# Reading a nanobody interface on a Rho-binding antiterminator

The binder covers a patch of β-strands and neighbouring loops, together with the N-terminal tail, on a Rho-binding antiterminator from a Saprospiraceae bacterium. Hydrophobic and charged side chains lie close together on this surface. Everything said here about structure and binding comes from computer predictions, not measurements.

Target sequence: MPDRTPYRPISCSFYDELELAALQQRLCLVHFRDEEGGELRVQSRIRQLLTRDGEEFLQLDTGEWVRLDRLIAIDDKRLEHYC

Starting binder, a 116-residue nanobody: EVKLVESGGGLVQPGGSLRLSCAASGSGAGMDILGWYRQTPGKQRDLVADIDIGGGTDYGDSVKGRFTISRDNTKNTVYLQMNSLKPEDTAVYYCYGADEYMRNYWGQGTQVTVSS

Here is the predicted structure of the unmutated complex.
């Protein structure tokens, strides 16, 4: 198995924004890095949030999971602004 | 490299049944989540069913009660029993997997056609 980067938890405030978007079933522009470092922008609802072994993930409408520390923004809310 | 290989699709009459299988093979093929999504042309993939390593299941609303998902963890294989098939079940069915690190894997898809 290839090595993976250690998870760095995101701010609770940003997590709260994600949780709100998921509860509202809001269609968001989800901006994130894939595992190869490429940036992607996807229009999607957040189907669910998951915590597994200390790591946090969201699921897109396409079924795909994104680890939360790979997020850059949802809509106009940027992860880096939520230290 | 992990590969997901589907089998069991085909043409069936309304009211009929099909059983889909998907095996995860390759180095590191243990999957924490296995499942099935389906897609009709011009639409996003929709959840059909998934199952976690502990046996917890989730189903799409339109298939609940008609489809049953199961898995054999020793073979890294997921099954979808599809009963009481309807024309609206016609789609390409994709096997889906997420490993212990939640990396996403997709099969190539298998066509299911329900037509008289």
């Amino acid at each position: 198995m290839p090595d993976r980067t250690p998870y760095r938890p995101i701010s609770c405030s940003f997590y709260d924004e994600l949780e709100l978007a998921a509860l509202q079933q809001r269609l968001c522009l989800v901006h994130f890095r894939d595992e190869e470092g490429g940036e992607l922008r996807v229009q999607s609802r957040i189907r669910q949030l998951l915590t597994r072994d200390g790591e946090e993930f969201l699921q897109l409408d396409t079924g795909e999971w994104v680890r939360l520390d790979r997020l850059i923004a949802i809509d106009d809310k940027r992860l880096e602004h939520y230290c | 490299e992990v590969k997901l290989v589907e089998s069991g699709g085909g043409l069936v009459q309304p009211g009929g049944s099909l059983r889909l299988s998907c095996a995860a093979s390759g180095s590191g093929a243990g999957m924490d989540i296995l499942g099935w999504y389906r897609q009709t042309p011009g639409k996003q993939r929709d959840l059909v069913a998934d199952i976690d390593i502990g046996g917890g299941t989730d189903y799409g609303d339109s298939v609940k009660g008609r489809f049953t998902i199961s898995r054999d963890n020793t073979k890294n294989t997921v099954y979808l029993q599809m009963n009481s098939l309807k024309p609206e079940d016609t789609a390409v069915y994709y096997c889906y997997g997420a490993d212990e690190y939640m990396r996403n894997y997709w099969g190539q898809g298998t066509q299911v056609t329900v037509s008289s």

Residues are numbered sequentially along each chain, not by an antibody scheme. At the start, the binder's CDR1 meets target R52 and W65, its CDR3 reaches from the tail to W65, and its framework residues Y37 and W106 lie against target residues 62 to 64. Each mutant is made from the running best and compared with it.

## I33F/R103F

Binder I33, in CDR1, rests on target W65, while R103, in CDR3, lies against target P2 and E35. Suppose I33F/R103F were present. Would the nanobody become a poorer binder?

Result: No, it is predicted to be a far better one, and it becomes the running best. F33 spans target L50 and W65, and F103 adds target R4 to P2 and E35. Binder D50 also gains a salt bridge to target R47. The broad rings probably cover more surface, though this mutant cannot divide the credit.

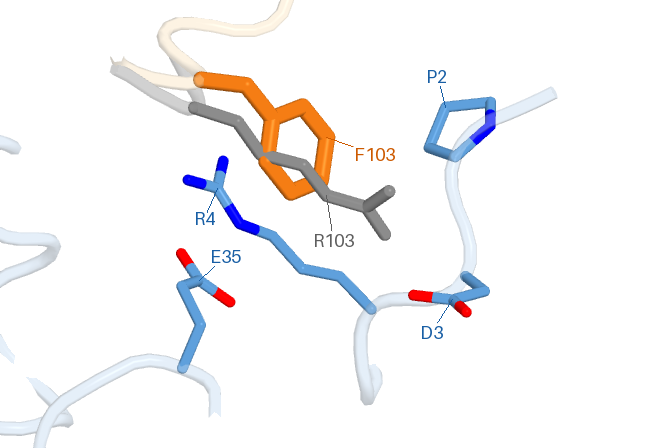
R103F beside target P2, D3, R4 and E35, with the old side chain gray, the new one orange and the target's residues blue. The close-ups each come from a single predicted structure, whose polar contacts are dashed; only those that persist from model to model count as bonds in the text.

## F33Y

Binder F33 sits against target L50 and W65. What happens to affinity when F33Y adds a hydroxyl to the ring?

Result: Predicted affinity falls, so F33 stays. Y33 keeps W65 but loses L50. A polar tip may keep the ring from settling against the leucine.

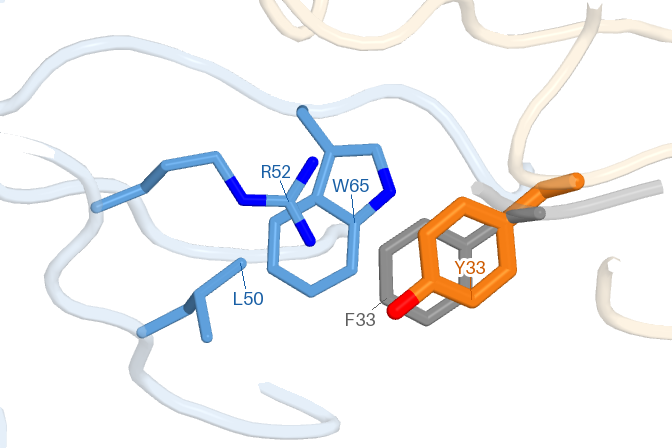
F33Y with target L50, R52 and W65.

## E100A

Binder E100, in CDR3, hydrogen-bonds to target R52 through its own backbone. What does E100A do to binding?

Result: It leaves predicted binding about unchanged and is not kept. Alanine makes the same backbone bond, suggesting that the acidic side chain adds little.

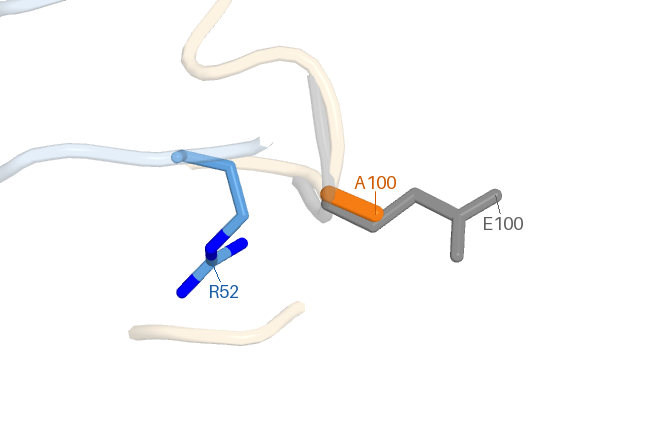
E100A with target R52.

## F33I/Y96T

Binder F33 covers target L50 and W65. Y96, in CDR3, lies against target G63 and E64 and hydrogen-bonds to the G63 backbone. So if we introduce F33I/Y96T, does binding go down?

Result: Yes, predicted binding drops sharply, and the pair is discarded. I33 reaches only W65, T96 makes no lasting contact, and binder W106 lets go of target E64. Both new side chains are probably too short, and either could account for much of the loss.

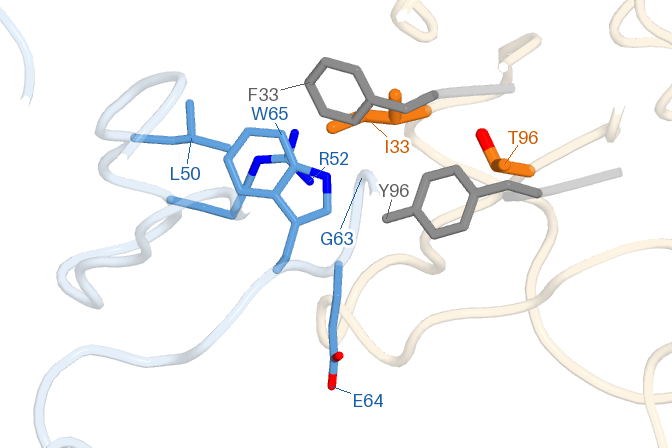
F33I/Y96T with target L50, R52, G63, E64 and W65.

## D32L/G56K

Binder D32, in CDR1, forms a salt bridge with target R52, whereas G56, in CDR2, has no regular partner on the target. How does D32L/G56K alter recognition?

Result: Predicted recognition improves, making this the running best. L32 leans on R52, K56 stays clear of the target, and binder L47 now meets target R47. Arginine has a hydrocarbon stem that a leucine can cover, which may repay the lost salt bridge, but neither mutation is tested alone.

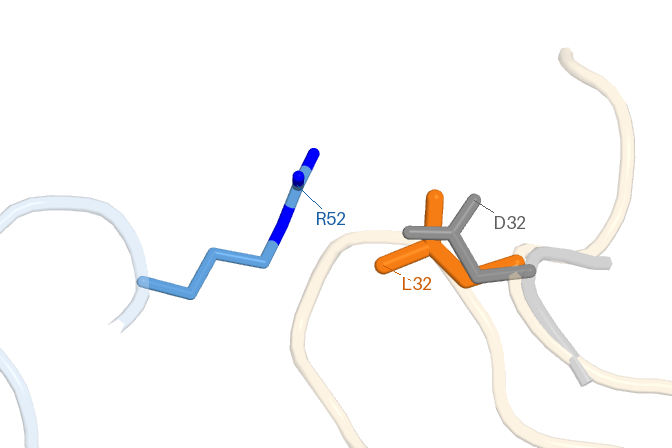
D32L with target R52.

## Y101F

Binder Y101, in CDR3, uses its backbone to hydrogen-bond to target R4. Had Y101F been chosen, would the binder hold on more firmly?

Result: No, the modelled grip is about as firm as before, and Y101 remains. F101 preserves the bond and touches target P2. The hydroxyl appears dispensable.

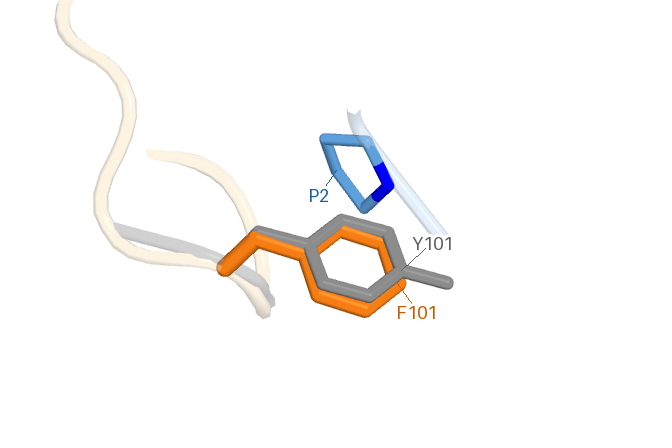
Y101F with target P2.

## D58G

Binder D58, in CDR2, makes a salt bridge with target R47. Suppose D58G were present. Would this be a poorer binder?

Result: No, it is predicted to be about as good, and the running best stands. G58 loses the bridge, while binder R45 gains a hydrogen bond to the target T62 backbone. Binder D50 also pairs with R47, which may make D58 redundant.

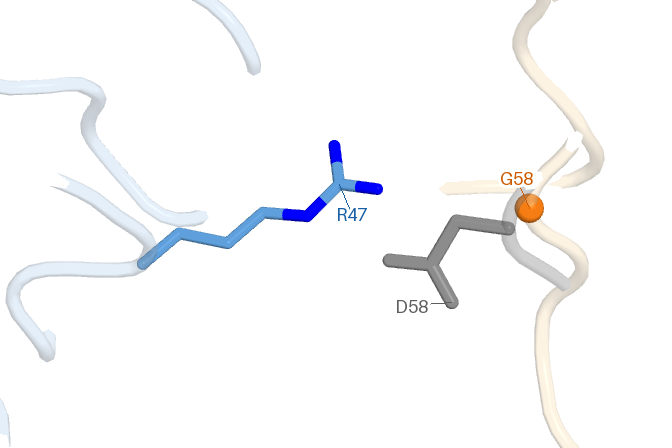
D58G with target R47.

## F103Q

In the running best, binder F103 lies against target R4. What happens to affinity when F103Q is introduced?

Result: Computed affinity falls, so F103 is retained. Q103 only grazes target P2 and E35, and binder Y101 loses its backbone bond to R4. A flexible, polar side chain seems to support the target's tail less well than a flat ring.

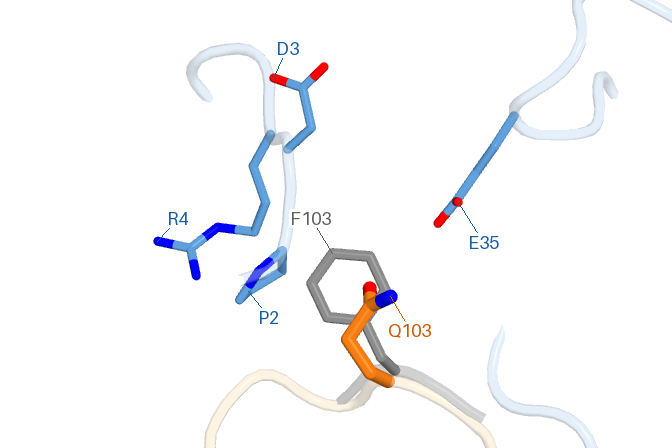
F103Q with target P2, D3, R4 and E35.

## D58E/A98I

Binder D58 pairs with target R47, and A98, in CDR3, just brushes target W65. What does D58E/A98I do to binding?

Result: It severely impairs predicted binding and is dropped. The mutant has no reliable modelled position on the target, so its contacts cannot be read. Isoleucine might crowd the space beside W65, but the longer acid could also contribute.

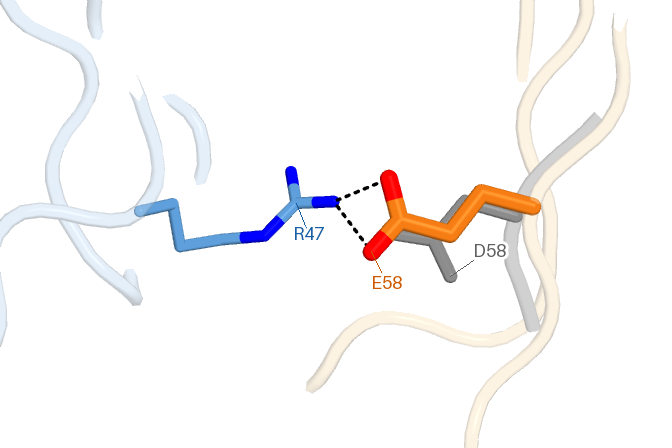
D58E with target R47.

## F33Y/N104T

Binder F33 contacts target L50 and W65. N104, in CDR3, rests on target E64 and hydrogen-bonds to the W65 backbone. If we introduce F33Y/N104T, does binding go down?

Result: Yes, predicted binding drops, and neither mutation is kept. Y33 again misses L50, while T104 loses the hydrogen bond and only skims target G63, E64 and W65. F33Y was unfavorable alone, so the cost of threonine is uncertain.

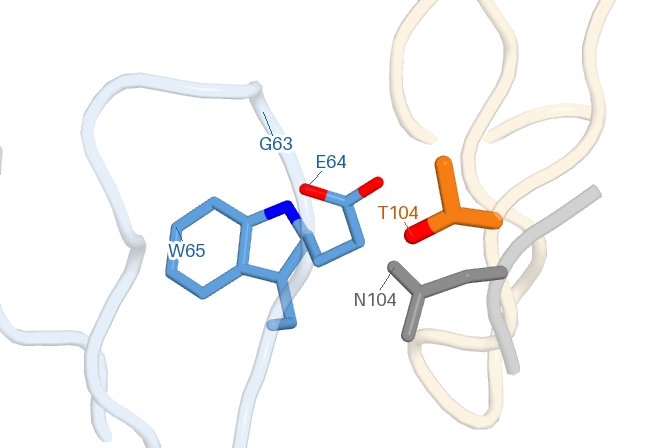
N104T with target G63, E64 and W65.

## F103M

Binder F103 presents its ring to target R4. How does F103M, which keeps the position hydrophobic, alter recognition?

Result: Recognition worsens in the prediction, and F103 stays. M103 lies against target E35 instead, although binder Y101 picks up contact with target P2 and R4. Taken with F103Q, this suggests that ring shape matters beyond hydrophobicity.

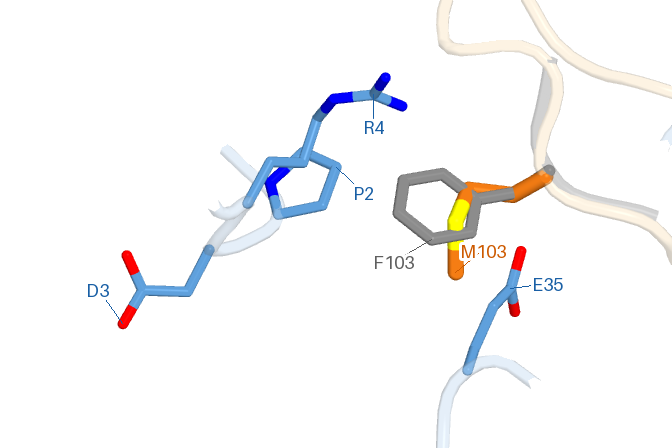
F103M with target P2, D3, R4 and E35.

## A98V

Binder A98 makes only glancing contact with target W65. Had A98V been chosen, would the binder hold on more firmly?

Result: No, it is expected to hold less firmly, and A98 remains. V98 does press against W65, and new hydrogen bonds appear elsewhere, so the contacts do not explain the loss. A branched side chain may strain the local fit, which would also agree with D58E/A98I.

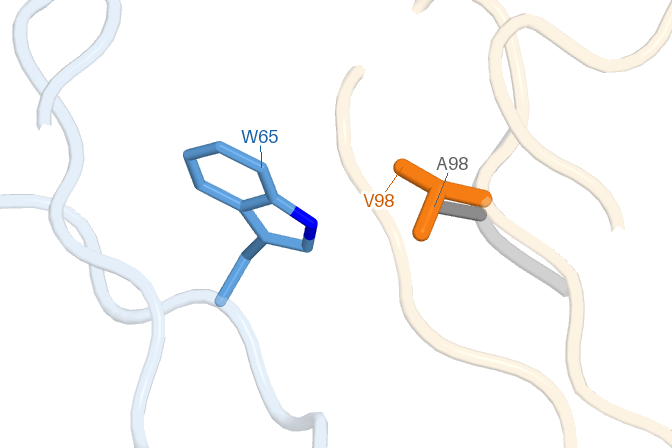
A98V with target W65.

## Y96H

Binder Y96 lies over target G63 and hydrogen-bonds to its backbone. Suppose Y96H were present. Would this be a poorer binder?

Result: No, it is predicted to be a better one, and it becomes the running best. H96 keeps both interactions. Binder Y37 gains a hydrogen bond to target Q59, R45 gains one to the target T62 backbone, and N104 settles against target W65. The smaller ring may let its neighbours fit more closely, although those new bonds also appeared with A98V and cannot be the whole explanation.

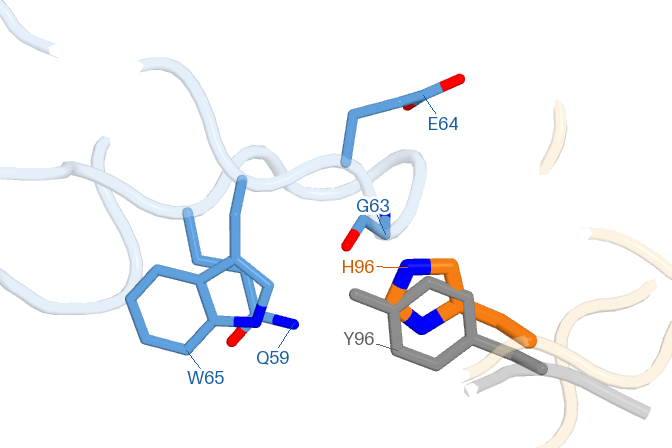
Y96H with target Q59, G63, E64 and W65.

## F33L

Binder F33 still spans target L50 and W65. What happens to affinity when F33L is introduced?

Result: Modelled affinity falls, so F33 stays. L33 touches only W65, binder H96 no longer lies against target G63, and binder Y101 loses its bond to target R4. Like isoleucine and tyrosine, leucine misses L50, which points to that contact as phenylalanine's advantage.

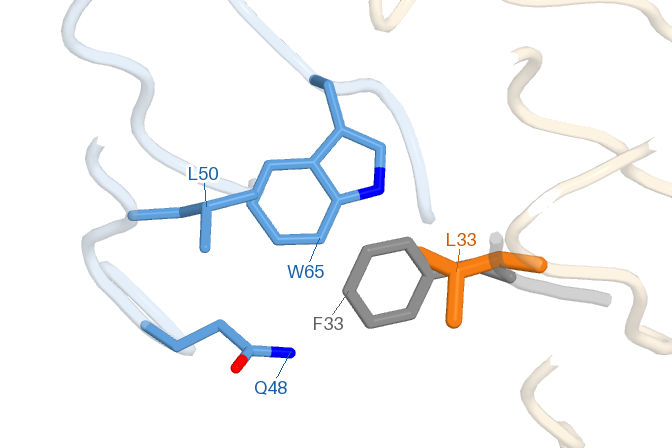
F33L with target Q48, L50 and W65.

## H96N

Binder H96 both covers target G63 and hydrogen-bonds to its backbone. What does H96N do to binding?

Result: It greatly impairs predicted binding, and H96 is retained. N96 hardly reaches G63, and binder W106 loses target E64, as it did in the mutant carrying T96. Polarity alone seems insufficient: the position probably needs the reach and flat face of a ring.

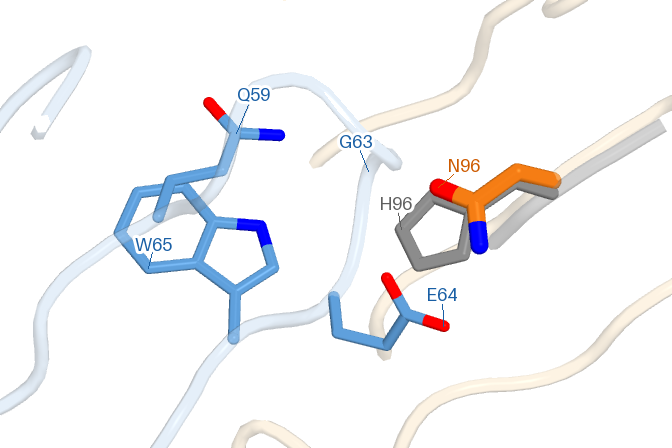
H96N with target Q59, G63, E64 and W65.

## D58A

Binder D58 retains its salt bridge to target R47. If we introduce D58A, does binding go down?

Result: No, predicted binding holds about steady, and the running best is unchanged. A58 makes only faint contact with R47. As with glycine, losing this bridge appears to cost little.

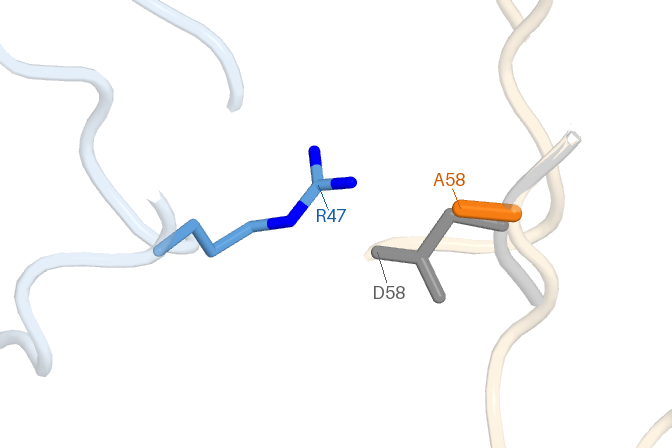
D58A with target R47.

## F33L/N104R

Binder F33 lies on target L50 and W65, while N104 touches target E64 and W65 and hydrogen-bonds to the W65 backbone. How does F33L/N104R alter recognition?

Result: Predicted recognition becomes far worse, and the pair is set aside. No dependable binding arrangement emerges. F33L alone did less harm, so arginine probably adds to the damage, perhaps because it is too long for this spot despite the attractive charge of E64.

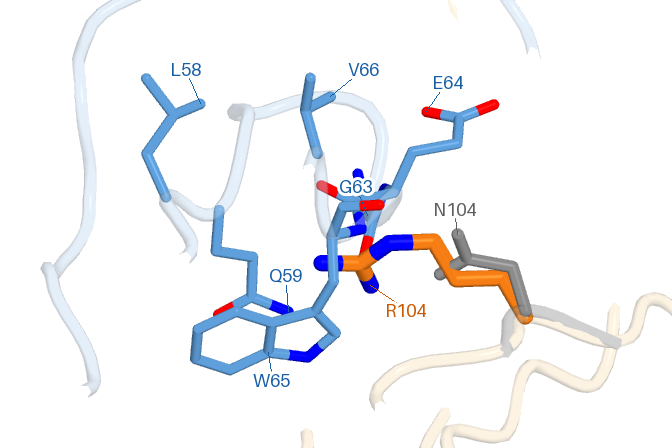
N104R, laid onto the earlier design's pose, with target L58, Q59, G63, E64, W65 and V66.

## Y101L

Binder Y101 now rests on target M1 and P2, with its backbone bonded to target R4. Had Y101L been chosen, would the binder hold on more firmly?

Result: No, about as firmly as before in the prediction, and Y101 stays. L101 gives up M1 and P2 but keeps the R4 bond. As with Y101F, the backbone seems to matter more than the side chain.

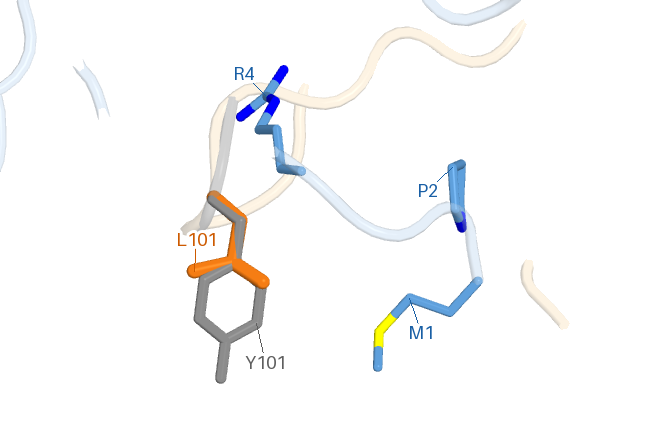
Y101L with target M1, P2 and R4.

## M102L

Binder M102, in CDR3, nestles among target L50, R52, F57 and W65. Suppose M102L were present. Would this be a poorer binder?

Result: No, it is predicted to be about as good, and M102 remains. L102 loses R52 but keeps L50, F57 and W65. Covering those hydrophobic residues is probably the main job here.

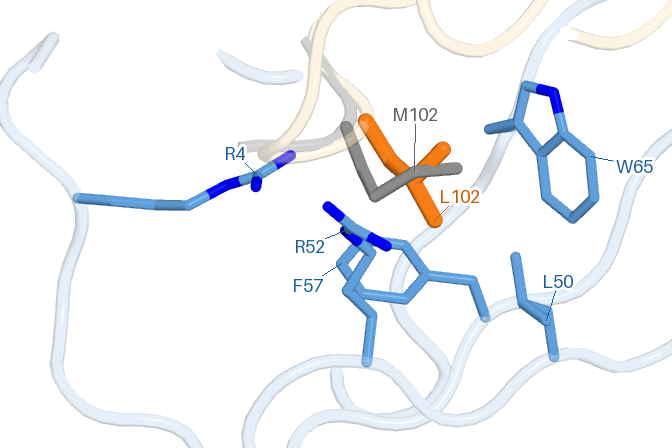
M102L with target R4, L50, R52, F57 and W65.

## What this target wants from a binder

The overall best carries D32L/I33F/G56K/Y96H/R103F. It is predicted to bind far better than the starting design, with a confidently modelled interface.

Final sequence: EVKLVESGGGLVQPGGSLRLSCAASGSGAGMLFLGWYRQTPGKQRDLVADIDIGGKTDYGDSVKGRFTISRDNTKNTVYLQMNSLKPEDTAVYYCHGADEYMFNYWGQGTQVTVSS

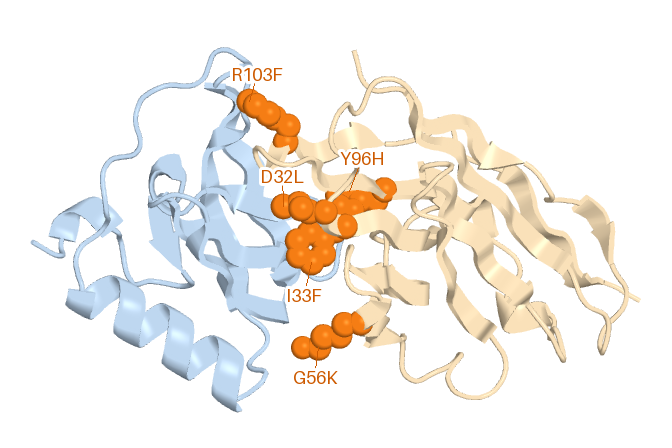
The whole final complex, with the target pale blue, the binder pale orange and the side chains that differ from the start as orange spheres.

The predictions favor hydrophobic cover for target L50, F57 and W65: phenylalanine at binder position 33, and methionine or leucine at 102. They favor phenylalanine at 103 against the target's tail, and a hydrogen-bonding ring at 96 against target G63, with histidine ahead of tyrosine. Binder L32 beside target R52 is favored too, though only tested together with K56.

Around this core, binder N104 bonds to the target W65 backbone, Y37 and D50 engage target R47, and W106 lies along target T62 to E64. Their importance is less certain, since none is mutated alone. Binder positions 58, 100 and 101 tolerate the single mutations tried, with 100 and 101 bonding through their backbones.

The predictions argue against tyrosine or aliphatic side chains at binder position 33, short polar ones at 96, flexible ones at 103, branched bulk in place of A98, and probably arginine at 104. On this surface, they favor a well-fitted shape over simply adding contacts or charge.